# A helical minibinder against a Stentor phosphatase

Target, a protein-tyrosine-phosphatase from Stentor coeruleus: MSTSNFHQIIPGLFISDSPCASNMNFLLDKNISHILICARELKPKFPKDFNYCKLDILDTKRYNLKPHFDEAIRFIQSALNSRENVLVHCNLGISRSSSIVIAYLMDKCDMSYCKAFRHLSKLHPIANPNQGFVNQLKLFDGGRKELKKNSCVCLVM

Starting binder, 74 residues: DISPEVYKEIYGVVLFAKYIANRYGVSPQELSDEFMDNIDEAKSDEERRKYVKEYKERLEKIEKKLEKEFKKKQ

In silico complex, binder last:
Amino acid sequence: MSTSNFHQIIPGLFISDSPCASNMNFLLDKNISHILICARELKPKFPKDFNYCKLDILDTKRYNLKPHFDEAIRFIQSALNSRENVLVHCNLGISRSSSIVIAYLMDKCDMSYCKAFRHLSKLHPIANPNQGFVNQLKLFDGGRKELKKNSCVCLVM
Amino acid sequence: DISPEVYKEIYGVVLFAKYIANRYGVSPQELSDEFMDNIDEAKSDEERRKYVKEYKERLEKIEKKLEKEFKKKQ
């Protein structure tokens, strides 16, 4: 548990599961100051020690992510602009947190969905958004850049 | 609520599903979404371990079938 699911995706941006996010030593070792919780069922573990933002996301195909994208991206970007480290997590670190990190990579790192998913999967191999989230991320990508519709054949890395 | 051992078991089968999806060009979501729904709804580690065992067995059967079909098309 201790090291297998806590990964840096770009400088200062980390992803993990809940056990790693609940481990003060991990958070301090990586100089985490900002924590984005992407799970309705989780609560801040150390609210006096870190800057939290919580998105009440359910890991279901029908759950609407779109209202959360801008808030999540702003929280992440604000930390990184201040040269601070941000952890994005959910319970398992598979679907919800991965979807939010992909949205950030698409919006702020100018990646297509397929490129963002491949980048994330290389560094965080368990990343696997549910199909509803995949569809919504592709729509987020398509609404921003028409060229990305040609990447609909992106399956797995 | 989820023990460290069960987290590792879940991760193992998710990685196995992603391996199958990548090797045979199938959707990882088609392989794993039902399993993930079951895990999210489970109320105990006993239930989660049952789902992990059933899913692993299903993935093994899927892999064998896909490999056989893959070789026939060679």

The site is made of target loops and the helices beside them. Binder helix 1 runs across a largely nonpolar stretch. Its Y7 lies against target P19 and L92 and hydrogen bonds to N91. Binder Y11 sits among target N5, D17, L92, I94 and I126, hydrogen bonding to D17 and the L92 backbone. Further along, binder V14 meets target I94, binder L15 covers target P125 and I126, and binder K18 hydrogen bonds to target S121 and the backbone of P125 and A127.

Helix 2 faces more polar ground. Binder Q29, S32 and D33 work along the target stretch from N128 to Q131, with D33 also forming a salt bridge to target K61. Binder M36 rests on target I94, and binder D40 lies near target D59.

All structures and outcomes here come from a structural model, so they are plausible predictions that no experiment has checked. Mutations are always in the binder, and each variant is built on and compared with the working design, the best one up to that point.

## Helix 1 and the turn into helix 2

Carrying K8L, N22D and P28A, the binder is predicted to attach much less firmly. None of these positions does much at the interface: L8 only brushes target T3, residue 22 has no lasting partner, and A28 grazes target N128 as the proline did. Elsewhere, binder Y11 loses its packing against target D17, and binder K18 its hydrogen bond to target S121. The effect may be indirect, since the mutated positions' own contacts don't explain it.

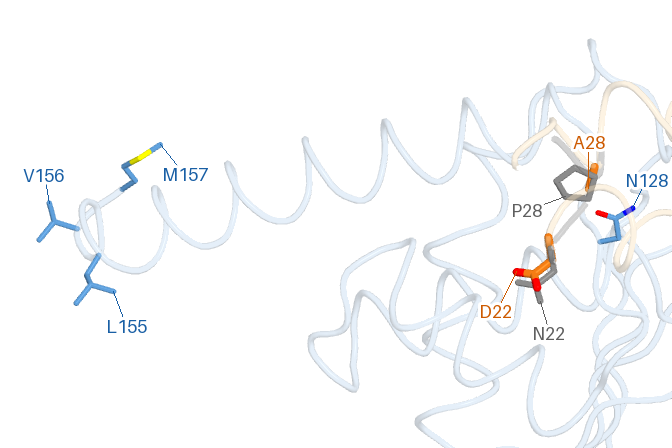
P28A and N22D with target N128, L155, V156 and M157; in the close-ups, old side chains are gray, new ones orange and target residues blue. These views use one predicted model apiece and draw its polar contacts as dashes; the description keeps to bonds found in a majority of the models.

My read on L15M, N22I and S27D is probably a large loss in affinity. The model finds no convincing placement for this binder, leaving only the old contacts to go on. L15 covers target P125 and I126, whereas N22 has no partner and S27, in a loop, just skims target Q131. A flexible methionine may fit that nonpolar patch less well than leucine, but any of the three could be responsible.

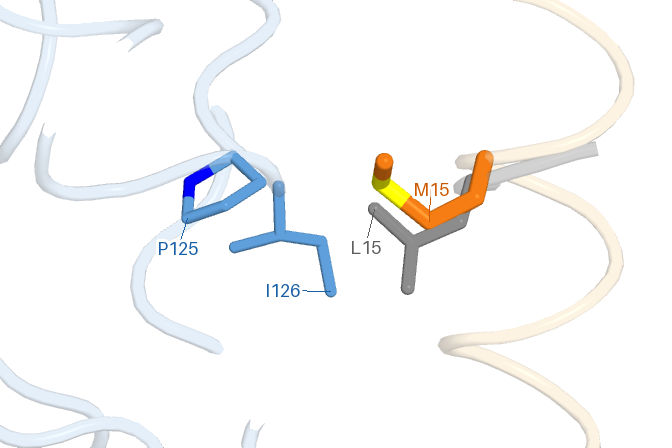
L15M beside target P125 and I126.

For binding, L15M, N22I and D33T are predicted to be very harmful. Again the complex cannot be placed reliably. Threonine lacks the charge that D33 offers target K61, and it may also disturb the contacts with target N130 and Q131. Still, this variant shares L15M and N22I with the previous one, which puts that pair under suspicion.

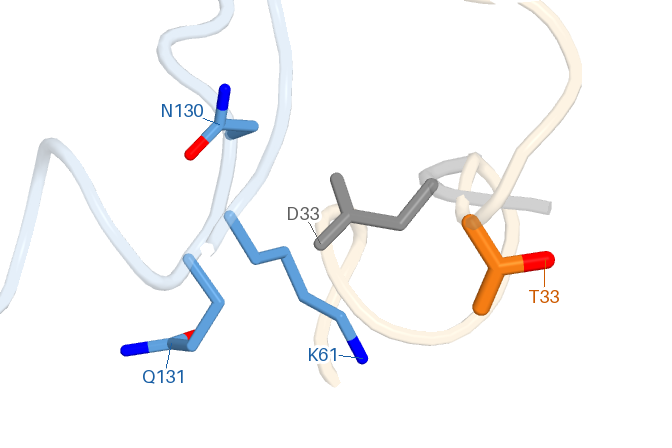
D33T with target K61, N130 and Q131.

Introduced into the working design, V14L, P28W and Q29V produce a large predicted loss in binding. No trustworthy pose emerges. The original Q29 hydrogen bonds to target N128 and the P129 backbone while lying along N130, Q131 and V134, and a valine side chain cannot make such bonds. Extra bulk at 14, against target I94, and at 28, near target N128, might also crowd the interface.

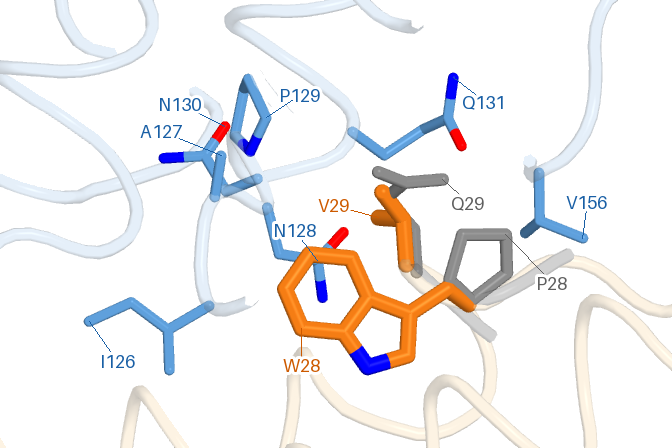
Q29V and P28W, laid onto the earlier design's pose, with the target stretch from I126 to Q131 and V156.

The expected outcome of Y7A, N22R and K56R for engagement of the target is a loss. Alanine gives up the tyrosine's contact with target P19 and its hydrogen bond to N91, keeping only a faint touch on L92. Binder I2 and I10 now lean on target L92, but binder V14 leaves target I94 and binder K18 loses target S121. Positions 22 and 56 have no partner before or after, so the truncation at 7 is the likeliest cause.

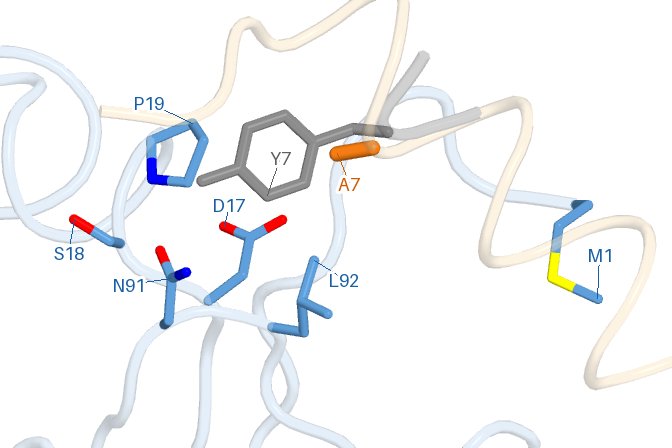
Y7A with target M1, D17, S18, P19, N91 and L92.

## Around target P19, N91 and N128

With P4M and S32T, the binder is predicted to attach more firmly. Near the start of helix 1, proline touches target M1, whereas the longer methionine reaches the nonpolar ring of target P19. On helix 2, threonine keeps the serine's hydrogen bond to target N128 and adds a methyl group. The new packing is an appealing explanation, though the two mutations are not separated. Both carry forward into the working design.

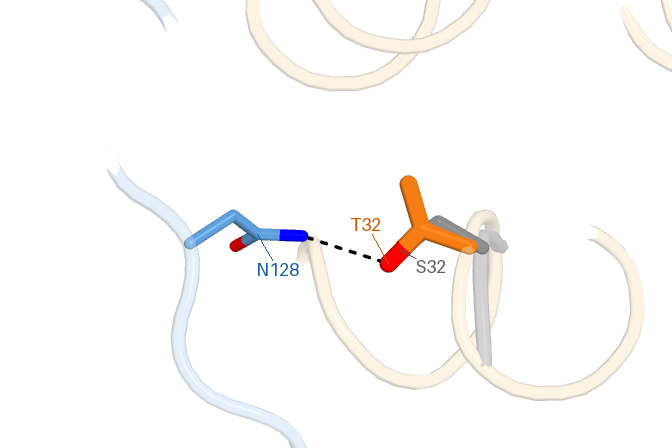
S32T beside target N128.

Y7R with D33Y probably makes no real difference to affinity. Arginine's long stem lies against target P19 and L92 much as the ring does, and its polar tip hydrogen bonds to both the side chain and backbone of target N91. Y33 loses the aspartate's contacts with target K61, N130 and Q131. Binder Q29 also slips off target N130, while binder V14 and P28 pick up target I126 and F117, respectively. Gains and losses may cancel, and the working design keeps Y7 and D33.

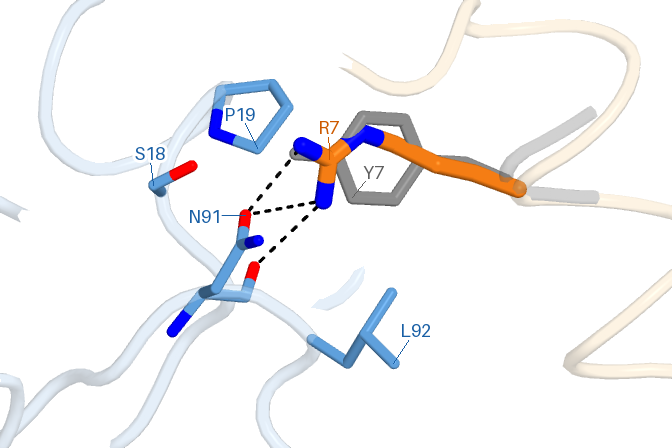
Y7R with target S18, P19, N91 and L92.

I2V, Y7F and P28D are predicted to be very harmful to binding. The model cannot settle on a bound arrangement. Phenylalanine keeps the ring but lacks the hydroxyl that bonds to target N91, which may matter. Yet binder I2, lightly touching target N91 and L92, also shrinks, and position 28 acquires a charge near target N128 and L155, so the hydroxyl cannot be singled out.

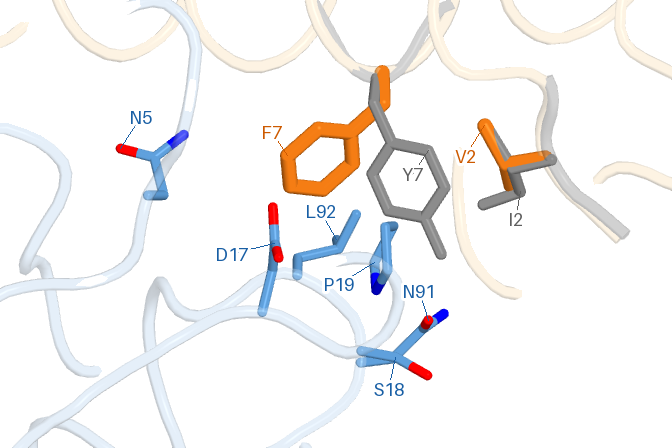
Y7F and I2V, laid onto the earlier design's pose, with target N5, D17, S18, P19, N91 and L92.

## The I94 patch and its flanks

Added to the working design, V14I, N22Q and D40S produce no net change in predicted binding. Isoleucine turns the valine's light touches on target I94 and I126 into proper packing. Q22 loses the asparagine's slight contact with target L155 and M157. Serine removes the negative charge near target D59 but forms no contact of its own. The tidier chemistry brings no evident benefit, and none of it is kept.

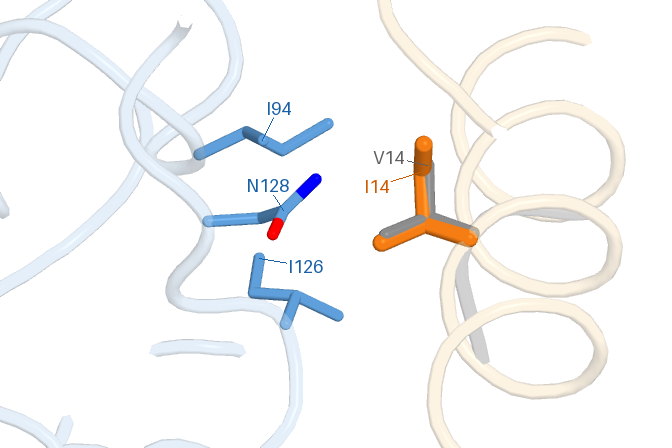
V14I with target I94, I126 and N128.

For G25D and M36F, the computed outcome is a loss of engagement. F36 reaches target L92 as well as the I94 that methionine touches, and binder V14 gains target I126. D25 loses only the glycine's glancing contact with target L155. These contacts don't account for the result. Glycine can adopt loop shapes that other residues find strained, so the cost may lie in the binder's own turn.

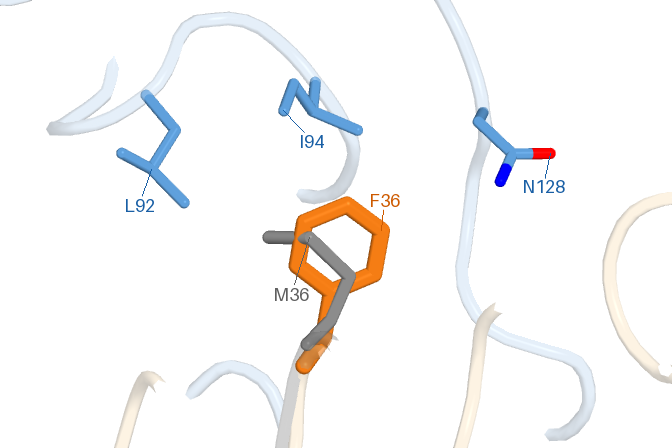
M36F with target L92, I94 and N128.

Carrying Y7A, L15R and G25E, the binder is expected to hold the target less firmly. Alanine again abandons target P19 and N91, and new contacts from binder I2 to target L92 and binder V14 to target I126 apparently fail to compensate. R15 still lies on target P125 and I126, but brings a charge to a nonpolar surface. E25 has no partner and removes the loop glycine. Each could contribute.

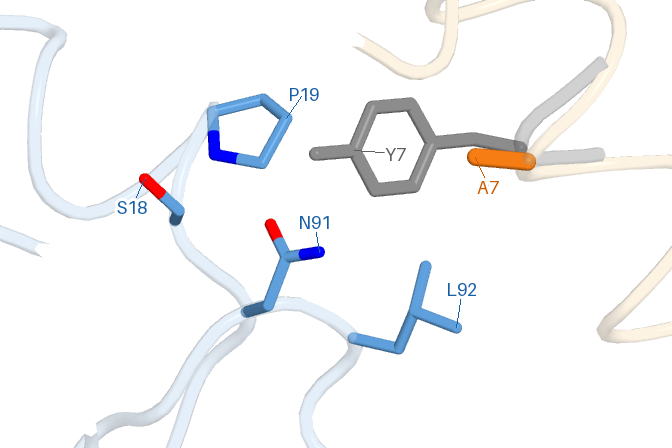
Y7A with target S18, P19, N91 and L92.

My read on Y7R, E9Q and D40H is probably a gain in affinity. R7 again lies along target P19 and L92 and bonds to the side chain and backbone of N91. H40 replaces a like-charge encounter with packing and a hydrogen bond to target D59, while position 9 stays clear of the target. Binder I10 gains target L92, though binder D33 loses its salt bridge to target K61. Earlier variants containing Y7R or D40S came out level, so a real partner for target D59 may be what helps, but H40 is not tested alone. All three mutations join the working design.

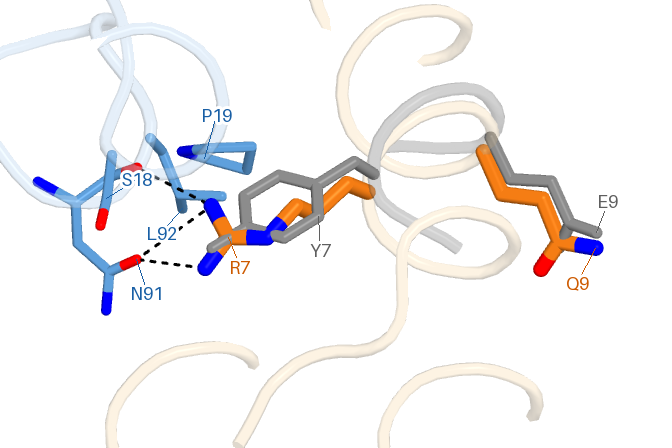
Y7R and E9Q with target S18, P19, N91 and L92.

R7K, L15N and P28R are predicted to do binding considerable harm. Lysine hydrogen bonds to target S18 and N91 and still meets L92, but loses P19 and the N91 backbone. The small, polar N15 scarcely reaches target P125 and I126. R28 gains target F117 and a hydrogen bond to N128, yet binder I10, V14 and K18 let go of target L92, I94 and S121, respectively. The new contacts at 28 seem a poor trade for a loosened helix 1.

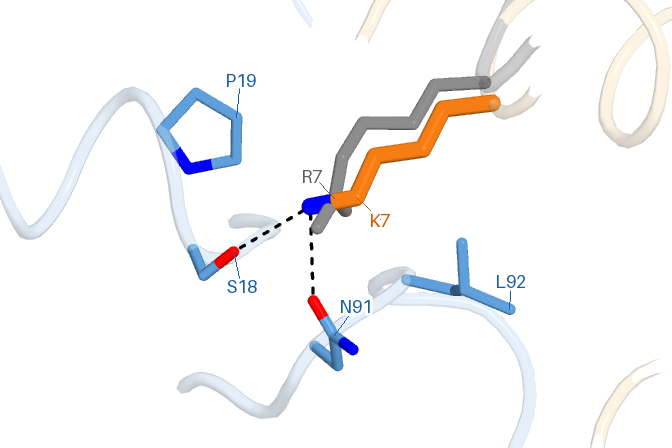
R7K with target S18, P19, N91 and L92.

In the working design, M4L, H40K and R49K produce essentially no change in predicted binding. Leucine covers target P19 as methionine does. K40 forms a salt bridge with target D59 and hydrogen bonds to its backbone, while position 49, on helix 3, stays out of contact. Binder D33 and D37 gain salt bridges to target K61, but binder I10 and V14 lose target L92 and I94. Added charge pairs may merely offset lost packing, and the mutations are not kept.

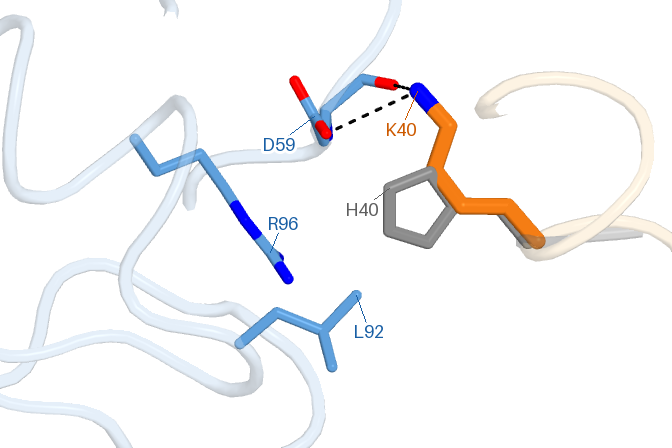
H40K with target D59, L92 and R96.

## The helix 1 face and the N128 loop

The predicted result of I10H and L15V is weaker engagement. Histidine only grazes target L92, which the isoleucine covers. V15 still meets target P125 and I126, but it is shorter than leucine and less comfortable in a helix. Binder V14 gains target I126 and binder D37 pairs with target K61, apparently too little to make up for thinner nonpolar coverage.

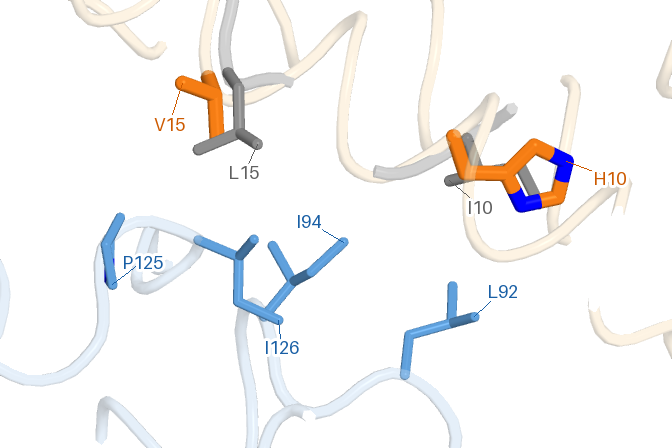
L15V and I10H with target L92, I94, P125 and I126.

With R7Q and P28K, the binder is modelled to attach less firmly. Glutamine keeps target L92 but hydrogen bonds to D17, leaving P19 and N91. K28 reaches target F117, and binder Y11 and V14 pick up target N5 and I126, respectively. However, binder I10, V14 and K18 lose the same contacts as in the variant with R7K and P28R. Both variants change 7 and 28, so either position could be unsettling helix 1.

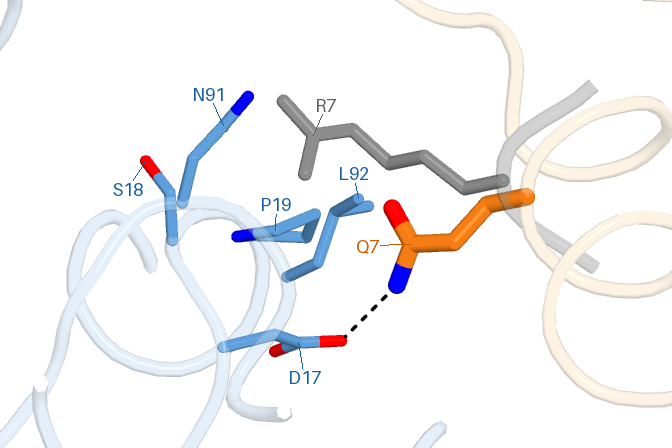
R7Q with target D17, S18, P19, N91 and L92.

R7H with Q29A probably costs affinity. Histidine preserves packing against target P19 and L92 but makes no hydrogen bond to N91. Alanine keeps only target Q131, giving up the bonds to N128 and P129 and the contact with N130 and V134. Both helices lose polar attachments, which plausibly explains the decline.

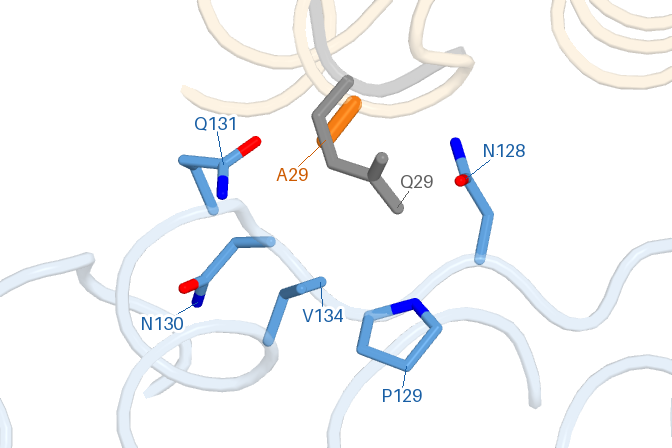
Q29A with target N128, P129, N130, Q131 and V134.

For binding, M4E and Q29V are expected to be harmful. Glutamate leaves target P19, a nonpolar surface with little to offer a charge. Valine touches target N130 and Q131 but misses V134 and cannot replace the glutamine's hydrogen bonds. Binder D37 gains a salt bridge to target K61, while binder I10 and V14 lose target L92 and I94. Either mutation could drive the loss.

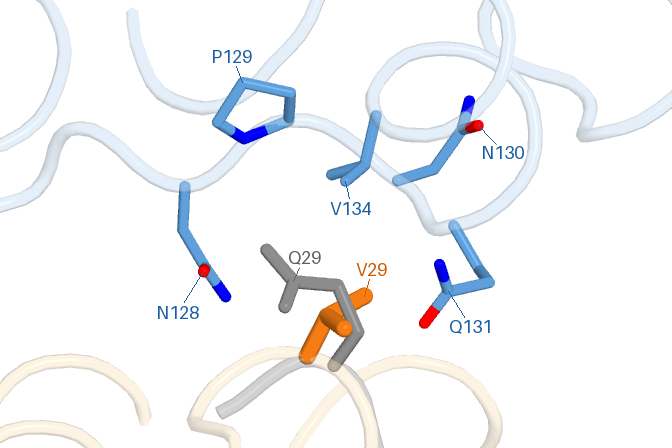
Q29V with target N128, P129, N130, Q131 and V134.

Introduced into the working design, D1E, R7L and D33S produce a predicted loss in binding. Position 1 stays off the target. Leucine retains target P19 but loses L92 and has no polar tip for N91. S33 hydrogen bonds to target K61 while giving up N130 and Q131. Once more binder D37 pairs with target K61, and binder I10 and V14 lose their packing. Since a variant that lost the contacts at 33 came out level, R7L is the stronger suspect.

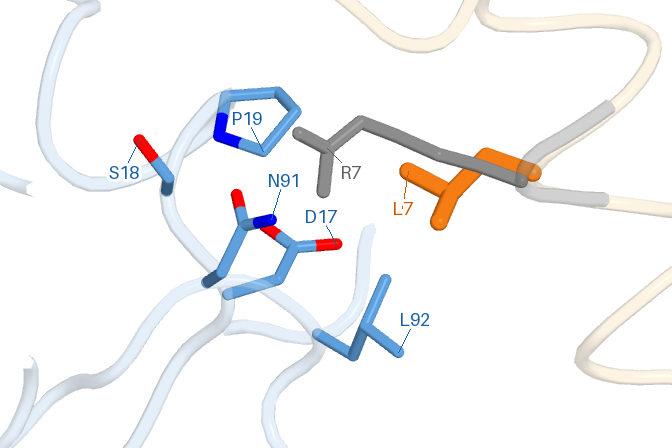
R7L with target D17, S18, P19, N91 and L92.

## The whole interface

The best design overall carries P4M, Y7R, E9Q, S32T and D40H. It is predicted to bind far better than the starting design, and the model is confident about its interface.

Final binder: DISMEVRKQIYGVVLFAKYIANRYGVSPQELTDEFMDNIHEAKSDEERRKYVKEYKERLEKIEKKLEKEFKKKQ

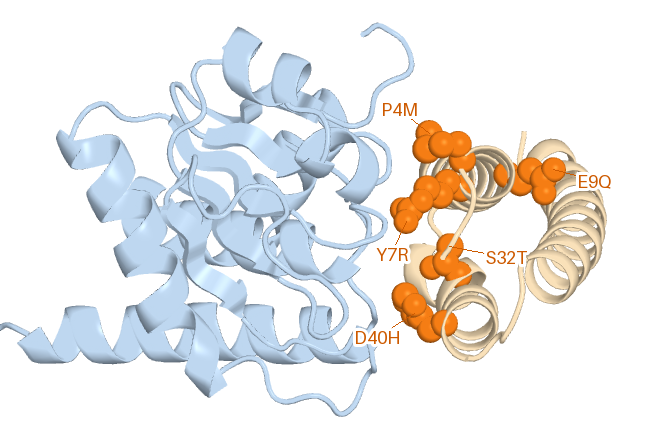
The final complex, with the target pale blue, the binder pale orange and the side chains that differ from the start as orange spheres.

What does this target want from a binder? On helix 1, the predictions favor a nonpolar methionine or leucine at 4 for target P19. Position 7 appears to need both a body that covers target P19 and L92 and a polar tip for N91, as arginine and tyrosine provide. Isoleucine at 10, valine or isoleucine at 14 and leucine at 15 suit the nonpolar stretch of target L92, I94, P125 and I126. Binder Y11 and K18 contribute hydrogen bonds in the middle of the site, though neither is ever mutated.

On helix 2, the predictions favor glutamine at 29 and a small hydroxyl side chain at 32 for the target's N128 loop, methionine at 36 against target I94, and histidine or lysine at 40 facing target D59. Aspartate at 33 fits near target K61 but may be dispensable.

They argue against shortening 7 or 29 or stripping their polar groups, putting a charge at 4, and replacing L15, G25 or P28. Every variant that changes one of those last three fares worse, although always alongside other mutations. Extra salt bridges to target K61, or a new contact with target F117, bring no predicted gain in variants where helix 1 loses its nonpolar packing.